# An antibody against the DSL face of an acyl carrier protein

The serine of the DSL motif, where acyl carrier proteins normally receive their phosphopantetheine arm, is the landmark of this site. The target is an acyl carrier protein from Micromonosporaceae, possibly one domain of it, and the binder is an antibody Fv.

Target: MSTDELLALIAAGIADVTGRPAPALTVDADLAALGLDSLQALELVAWAEERLRVRVPDEELATIRSIGDLSGVLAARLPAGTP

Starting Fv: VH: QVQLPESGPRLVKPSETLSLTCSVSGESISSGNKIWTWIRQHPGKGLEWIGNILSGGRAIYSPSLKTRLTISIDTSKNQFYLRLNSATAADTAVYYCARMIRVEVDGTLQLHGMDVWGQGTTVTVSS VL: DIVMTQSPLSLPVTPGEPASISCRSSQSFVKSDGNSHADWYLQKPGQSPQLLIYLASNRASGVPDRFSGSGSGTYFTLKISRVEAEDVGVYYCMQLGIAFITFGQGTKVEIK

Modelled complex:
Amino acid sequence: MSTDELLALIAAGIADVTGRPAPALTVDADLAALGLDSLQALELVAWAEERLRVRVPDEELATIRSIGDLSGVLAARLPAGTP
Amino acid sequence: QVQLPESGPRLVKPSETLSLTCSVSGESISSGNKIWTWIRQHPGKGLEWIGNILSGGRAIYSPSLKTRLTISIDTSKNQFYLRLNSATAADTAVYYCARMIRVEVDGTLQLHGMDVWGQGTTVTVSS
Amino acid sequence: DIVMTQSPLSLPVTPGEPASISCRSSQSFVKSDGNSHADWYLQKPGQSPQLLIYLASNRASGVPDRFSGSGSGTYFTLKISRVEAEDVGVYYCMQLGIAFITFGQGTKVEIK
Repeated sequence: MSTDELLALIAAGIADVTGRPAPALTVDADLAALGLDSLQALELVAWAEERLRVRVPDEELATIRSIGDLSGVLAARLPAGTP
Repeated sequence: QVQLPESGPRLVKPSETLSLTCSVSGESISSGNKIWTWIRQHPGKGLEWIGNILSGGRAIYSPSLKTRLTISIDTSKNQFYLRLNSATAADTAVYYCARMIRVEVDGTLQLHGMDVWGQGTTVTVSS
Repeated sequence: DIVMTQSPLSLPVTPGEPASISCRSSQSFVKSDGNSHADWYLQKPGQSPQLLIYLASNRASGVPDRFSGSGSGTYFTLKISRVEAEDVGVYYCMQLGIAFITFGQGTKVEIK
């Protein structure tokens, strides 16, 4: 899965947990600056985990602040070699 | 009126599994904007967070307990559960379930802590 | 790991006098409004804990206005402007991150 595909997935997840279309995402954008609280951030991770069929370790969830952090922890759990 | 009674055996033998149920009444456990929580309190000690579960089933565990711990939810029964394997005397405590919700603060919904708690159930692990 | 440190751990008080409890965290999740958030709970003798303050400074429903919370970042304070006998119990601060919840050790408030 490419970086662009993962960002598109995250944007769909933000729309799902907030009920509104996601703004344009950049890797630098903080989840809190996008208006997500801690529960919505956790819901977003859980939403993405289910669709990607991965599980992010709980201690790595505690480190997430930005879209880039979220995409990074998800990508690290995906199978290697999917260009 | 939302209520969260805890239930399960009061006495557990060492090495057995500690199992508790939290029954949610007064609302659907599957409604969004909530986290369902287990907390315990050892005799004479403070509160210790055990873990959370979202309505969709994603659980988060305290690092100190995660190797022995399972938290699960059954939306059809409006219940969530605690299983703690390989119990020891150190697991003797009062066990609480609790709910966290979003509330409106200054025109926005903000997550806060546990606004509803169960009465607590004492579990003793003893040989 | 997030650590929440309360001070003091024991607080003998005289009714009618003010009381103050502090809580320091090792880390926090900062919201878009620039505030970090902690909750305060009171556990009266023989009772389940009850929410007093959420998001550092908001009183929960039914909590008397003599209770106030303040703070941001990693340092938070609960104040009781005039302690009453019914205020005895153990006070806990709590912080919620994305994943983990952490309670302070508790502050036992009792009448001198």

All structures and outcomes here are computed, not measured. H: and L: mark the binder's heavy and light chains, numbered sequentially along each; unprefixed residues, such as that serine, S38, belong to the target. Each mutant is built on and compared with the incumbent, the best design so far.

## CDR-H2 and the neighbouring loops

Q: Imagine a mutant differing from the starting design only by H:Y61W/L:F29R. How would its affinity compare?

A: Predicted affinity is lower. In CDR-H2, H:Y61 hydrogen-bonds to D58 through its backbone; tryptophan only grazes D58, and neighbouring contacts with R55 and D58 disappear. In CDR-L1, arginine gives up phenylalanine's packing on A32 and brushes the like-charged R65. Either substitution could be responsible.

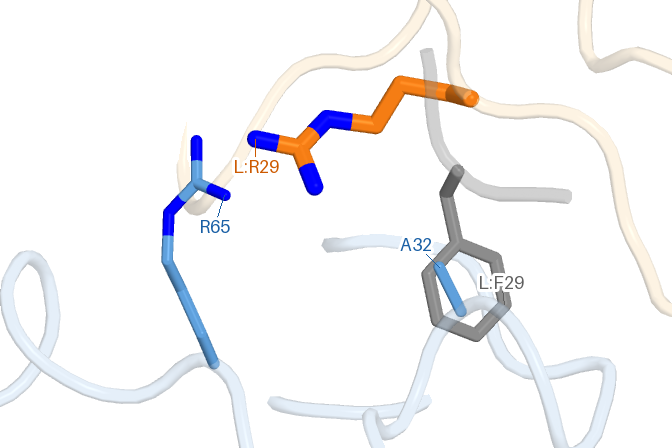
L:F29R near A32 and R65, with the old binder laid onto the new pose; close-ups show old side chains gray, new ones orange and target residues blue. Only one of the repeated predictions is pictured each time, with dashes for its possible hydrogen bonds; the text counts only contacts that most of the models share.

Q: Does H:R58A/H:Q110T improve complementarity?

A: No, predicted binding worsens greatly, and no reliable complex emerges. H:R58 forms salt bridges with E49 and D58 and hydrogen-bonds to the V56 backbone, which alanine cannot do. H:Q110 in CDR-H3 only skims D37, making the lost arginine the likelier cause.

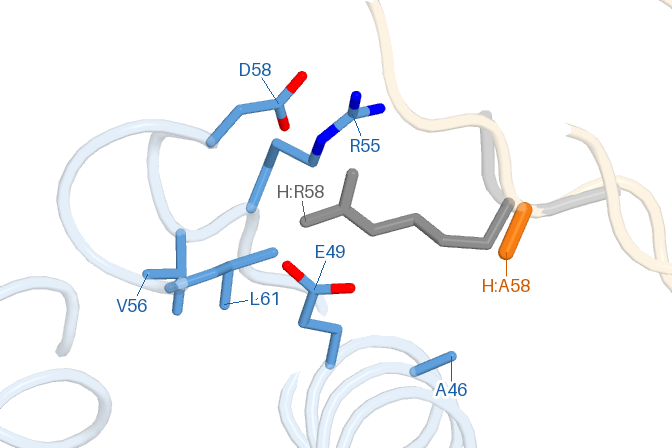
H:R58A laid onto the earlier pose, near E49, V56 and D58.

Q: Briefly: H:L109S/L:I98M and binding?

A: The pair is predicted to improve it and becomes the incumbent. In CDR-H3, serine turns a glancing contact with D37 into a hydrogen bond, plausibly suiting a carboxylate better than leucine does. In CDR-L3, flexible methionine keeps A41 and trades I64 for A62. The credit cannot be divided.

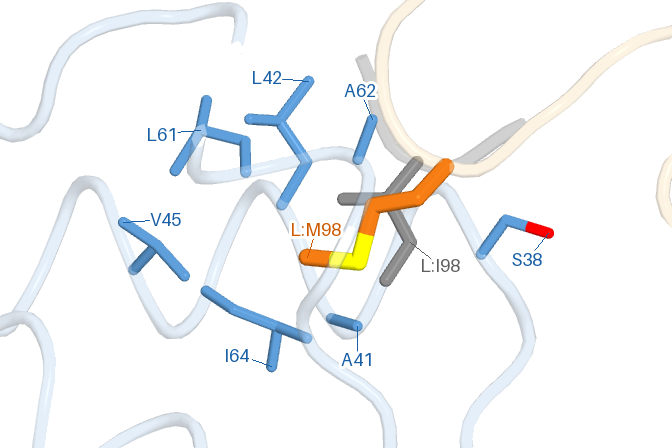
L:I98M among A41, A62 and I64.

Q: How does H:K34I/L:L96R compare with the incumbent?

A: It probably matches it in predicted binding and is not kept. Neither original residue steadily contacts the target. Isoleucine in CDR-H1 just reaches L39, arginine in CDR-L3 finds no partner, and L:M98 adds V45 without evident benefit.

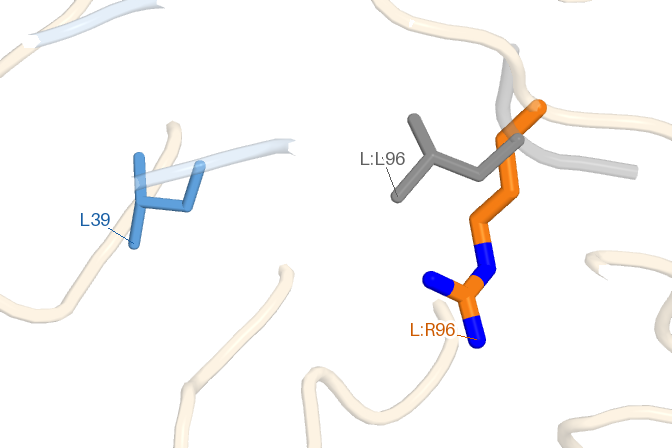
L:L96R with L39.

Q: Gain, loss or no change from H:Y61L?

A: No appreciable change is predicted, so tyrosine stays. Leucine preserves the backbone hydrogen bond to D58, suggesting the aromatic ring is dispensable.

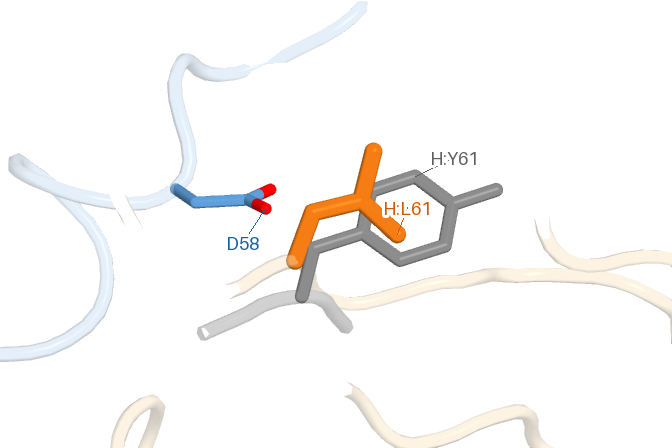
H:Y61L beside D58.

Q: Is H:L54R/H:Y61N/H:M100T better, worse or a tie?

A: Far worse in prediction, with no dependable placement on the target. H:L54 in CDR-H2 lies against L42 and E43, where a long, charged arginine may fit poorly despite the nearby acid. H:Y61 bonds through its backbone and H:M100 in CDR-H3 has no steady contact, but neither substitution can be cleared.

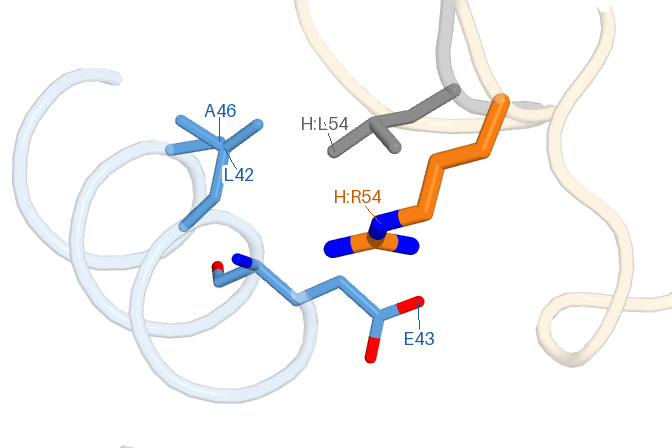
H:L54R laid onto the earlier pose, near L42, E43 and A46.

## CDR-H3 and the light chain around the DSL motif

Q: If only H:R102S is introduced, how does affinity compare?

A: Predicted affinity is higher, and this mutant takes over. The incumbent's arginine rests on L39 and Q40, without the salt bridges it had at the start. Serine hydrogen-bonds to D37, H:S109 gains bonds to Q40 and the G35 backbone, and H:L111 reaches D37. The smaller side chain seems to let CDR-H3 settle closer.

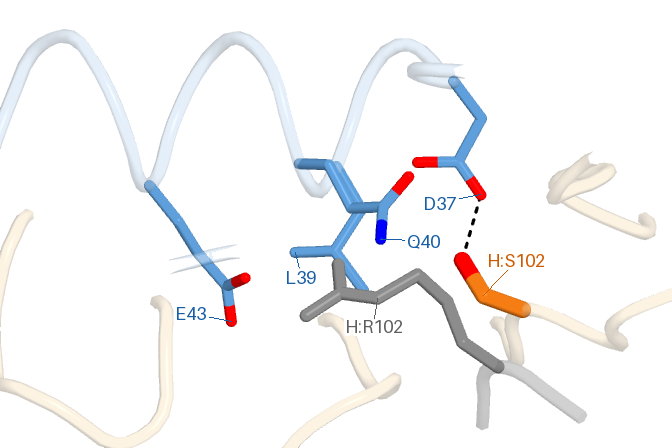
H:R102S near D37, L39 and Q40.

Q: Does L:S28G improve the fit?

A: No, modelled binding is about the same, and the incumbent remains. This CDR-L1 position has no lasting target contact as either residue. Elsewhere, L:M98 gains I64 while H:S109 loses G35 and L:F100 loses A62.

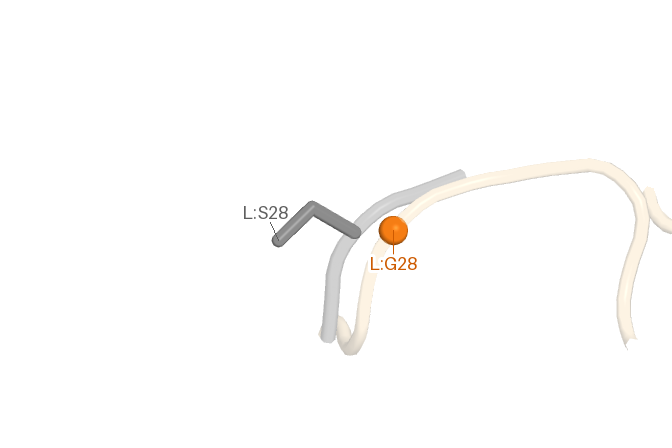
L:S28G, with no target residue near enough to draw.

Q: In brief, what does H:Y61T/L:D33I/L:A99T do to binding?

A: It has little predicted effect and is set aside. In CDR-L1, isoleucine packs against L31, D37, S38 and A41, where aspartate only skirted the surface. H:T61 loses the backbone bond to D58, while L:T99 in CDR-L3 keeps L61. Gains and losses may cancel.

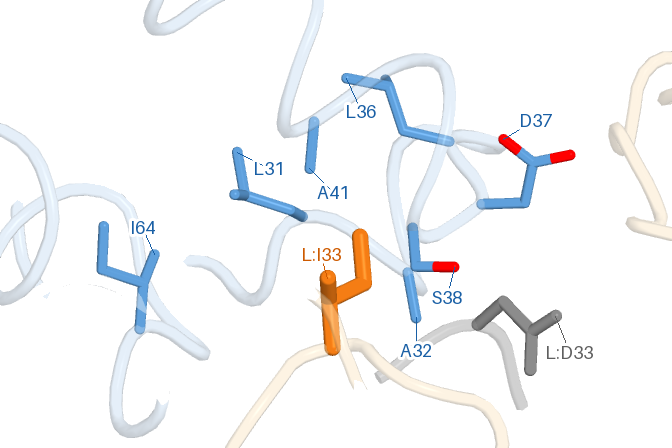
L:D33I near L31, D37, S38 and A41, with the old binder laid onto the new pose.

Q: How does H:K34Y/H:S109H/L:A99L measure up?

A: It is expected to underperform the incumbent badly. Histidine still touches D37 but loses serine's bonds to Q40 and the G35 backbone, and the H:E104 salt bridge to R20 goes. L:L99 reaches L42 as L:M98 loses it, while position H:34 remains marginal. Extra bulk at H:109 or L:99 may displace the loops.

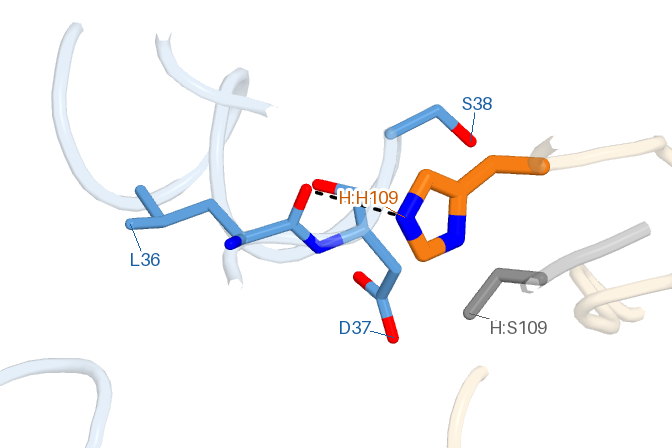
H:S109H near D37 and S38, with the old binder laid onto the new pose.

Q: Gain, loss or no change from H:L111F/L:S32Y?

A: A predicted loss. In CDR-H3, phenylalanine keeps L39 but leaves D37. In CDR-L1, tyrosine replaces a backbone bond to A32 with broad packing, including L31, S38 and A41, and a bond to the I64 backbone. Meanwhile H:S109 loses G35 and L:F100 loses A62, so the added surface may come at the expense of fit.

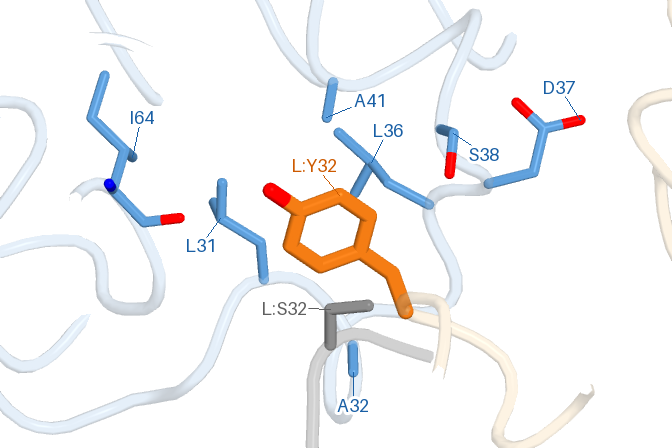
L:S32Y among L31, A32, S38, A41 and I64.

Q: Better, worse or tie for H:L111Y/L:V30L/L:D33N?

A: Better in prediction, and all three substitutions carry forward. Tyrosine keeps L39 and leaves D37, while both CDR-L1 positions lose their faint contacts. The R20 salt bridge and the H:S109 bond to G35 also vanish. Contacts do not explain this gain, though removing a negative charge near D37 might help.

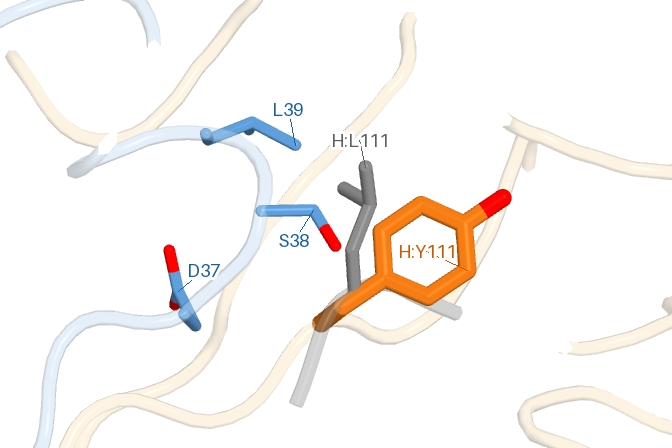
H:L111Y beside D37, S38 and L39.

## The heavy chain from D37 to D58

Q: Suppose the incumbent acquires H:L54N/H:S102N. What happens to affinity?

A: Predicted affinity is much lower. Polar H:N54 abandons L42 and E43, merely brushing A46. H:N102 keeps the D37 bond and adds L39, but H:S109 loses its D37 bond and H:Y111 leaves L39. Lost hydrophobic packing and a crowded CDR-H3 are both plausible causes.

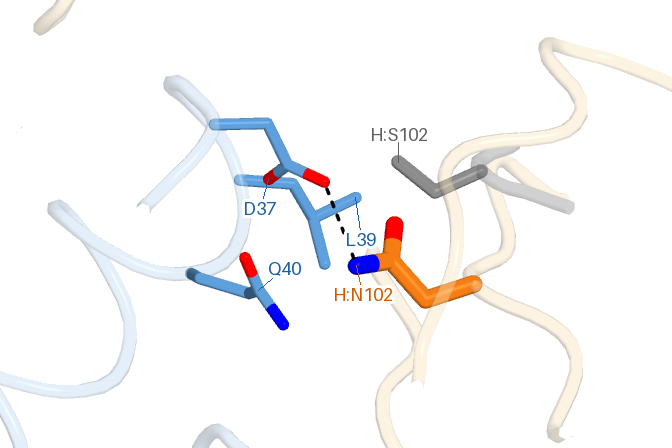
H:S102N near D37, L39 and Q40.

Q: Does H:S109P make the surfaces more complementary?

A: No, computed binding worsens. Proline leans on Q40 and L:L96 reaches S38, but the hydrogen bond to D37 is gone. Proline has neither a hydroxyl nor a backbone NH to donate, and may also constrain the loop.

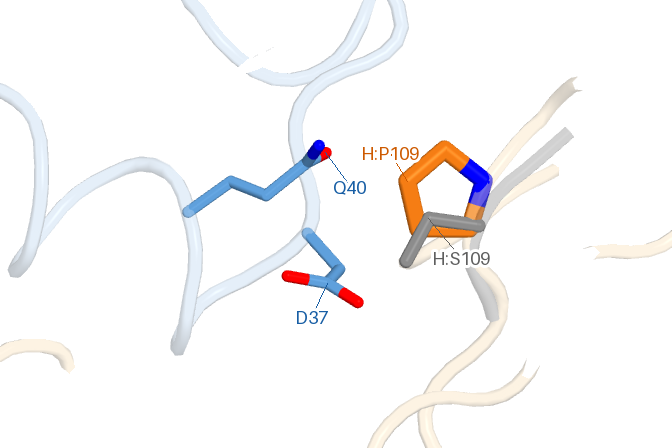
H:S109P with D37 and Q40.

Q: Briefly: H:R58N/H:I101H/H:S102F and binding?

A: They are predicted to impair it severely, leaving no trustworthy complex. Asparagine cannot form the salt bridges to E49 and D58, and phenylalanine lacks serine's hydroxyl for D37. H:I101 in CDR-H3 only grazes L39. The failure echoes the mutant containing H:R58A, though neither isolates the arginine.

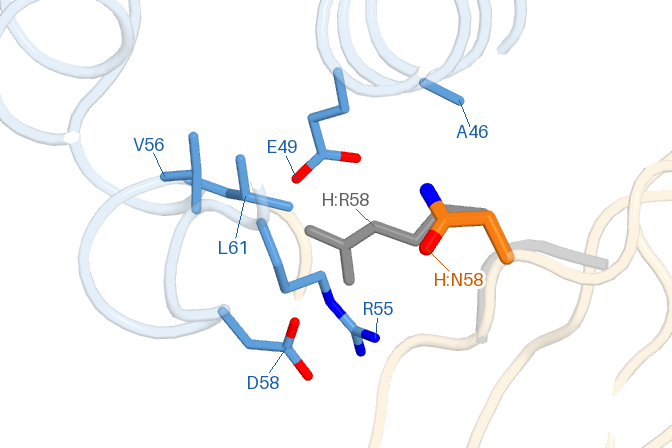
H:R58N laid onto the earlier pose, near E49, R55 and D58.

Q: How does H:L54P fare against the incumbent?

A: It probably falls far short, since the prediction yields no credible binding arrangement. This substitution alone suffices: proline removes leucine's reach toward L42 and E43 and may distort CDR-H2.

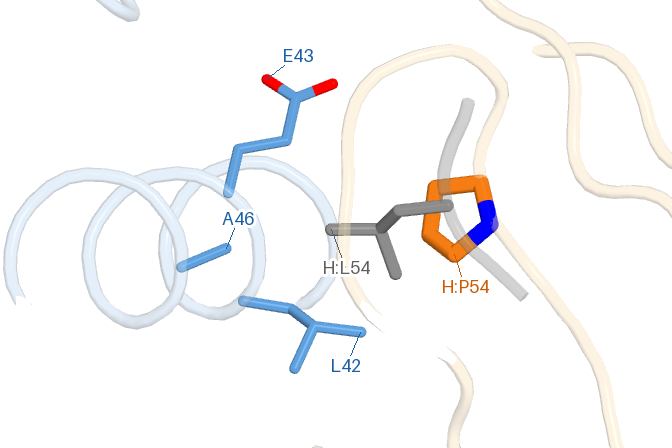
H:L54P near L42, E43 and A46.

## The whole interface

The best design carries H:R102S/H:L109S/H:L111Y and L:V30L/L:D33N/L:I98M. Its predicted binding is far better than the start's, with a reliably modelled interface.

Final Fv: VH: QVQLPESGPRLVKPSETLSLTCSVSGESISSGNKIWTWIRQHPGKGLEWIGNILSGGRAIYSPSLKTRLTISIDTSKNQFYLRLNSATAADTAVYYCARMISVEVDGTSQYHGMDVWGQGTTVTVSS VL: DIVMTQSPLSLPVTPGEPASISCRSSQSFLKSNGNSHADWYLQKPGQSPQLLIYLASNRASGVPDRFSGSGSGTYFTLKISRVEAEDVGVYYCMQLGMAFITFGQGTKVEIK

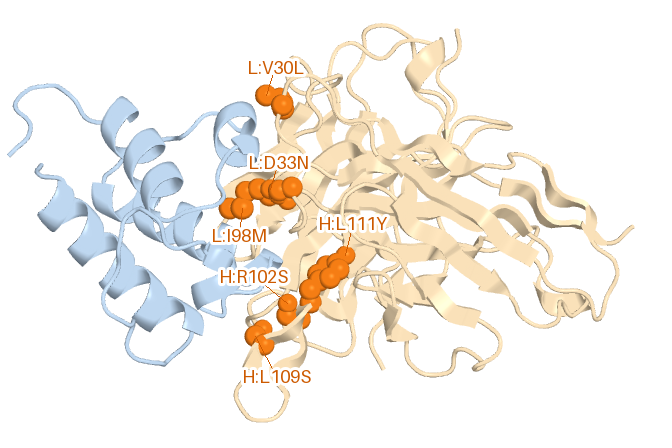
The final complex, target pale blue and binder pale orange, with side chains changed from the start as orange spheres.

The predictions favor a CDR-H2 with arginine at H:58, bridging E49 and D58, and leucine at H:54, against L42 and E43. Every mutant altering either fares far worse. H:61 works through its backbone and accepts leucine, while framework H:K66 pairs with E59.

Around D37, they favor small hydrogen-bond donors, with serine at both H:102 and H:109. Nonpolar surface suits the rest: H:I35, H:M100 and H:Y111 cover L39, L:M98 and L:A99 meet the patch formed by A41, L42, L61 and A62, and L:F100 lies across D58, E59 and A62.

The predictions argue against proline at H:54 or H:109 and, less directly, against removing the H:58 charge or enlarging either serine. Extra CDR-L1 packing near S38 brings no predicted gain in the combinations tried.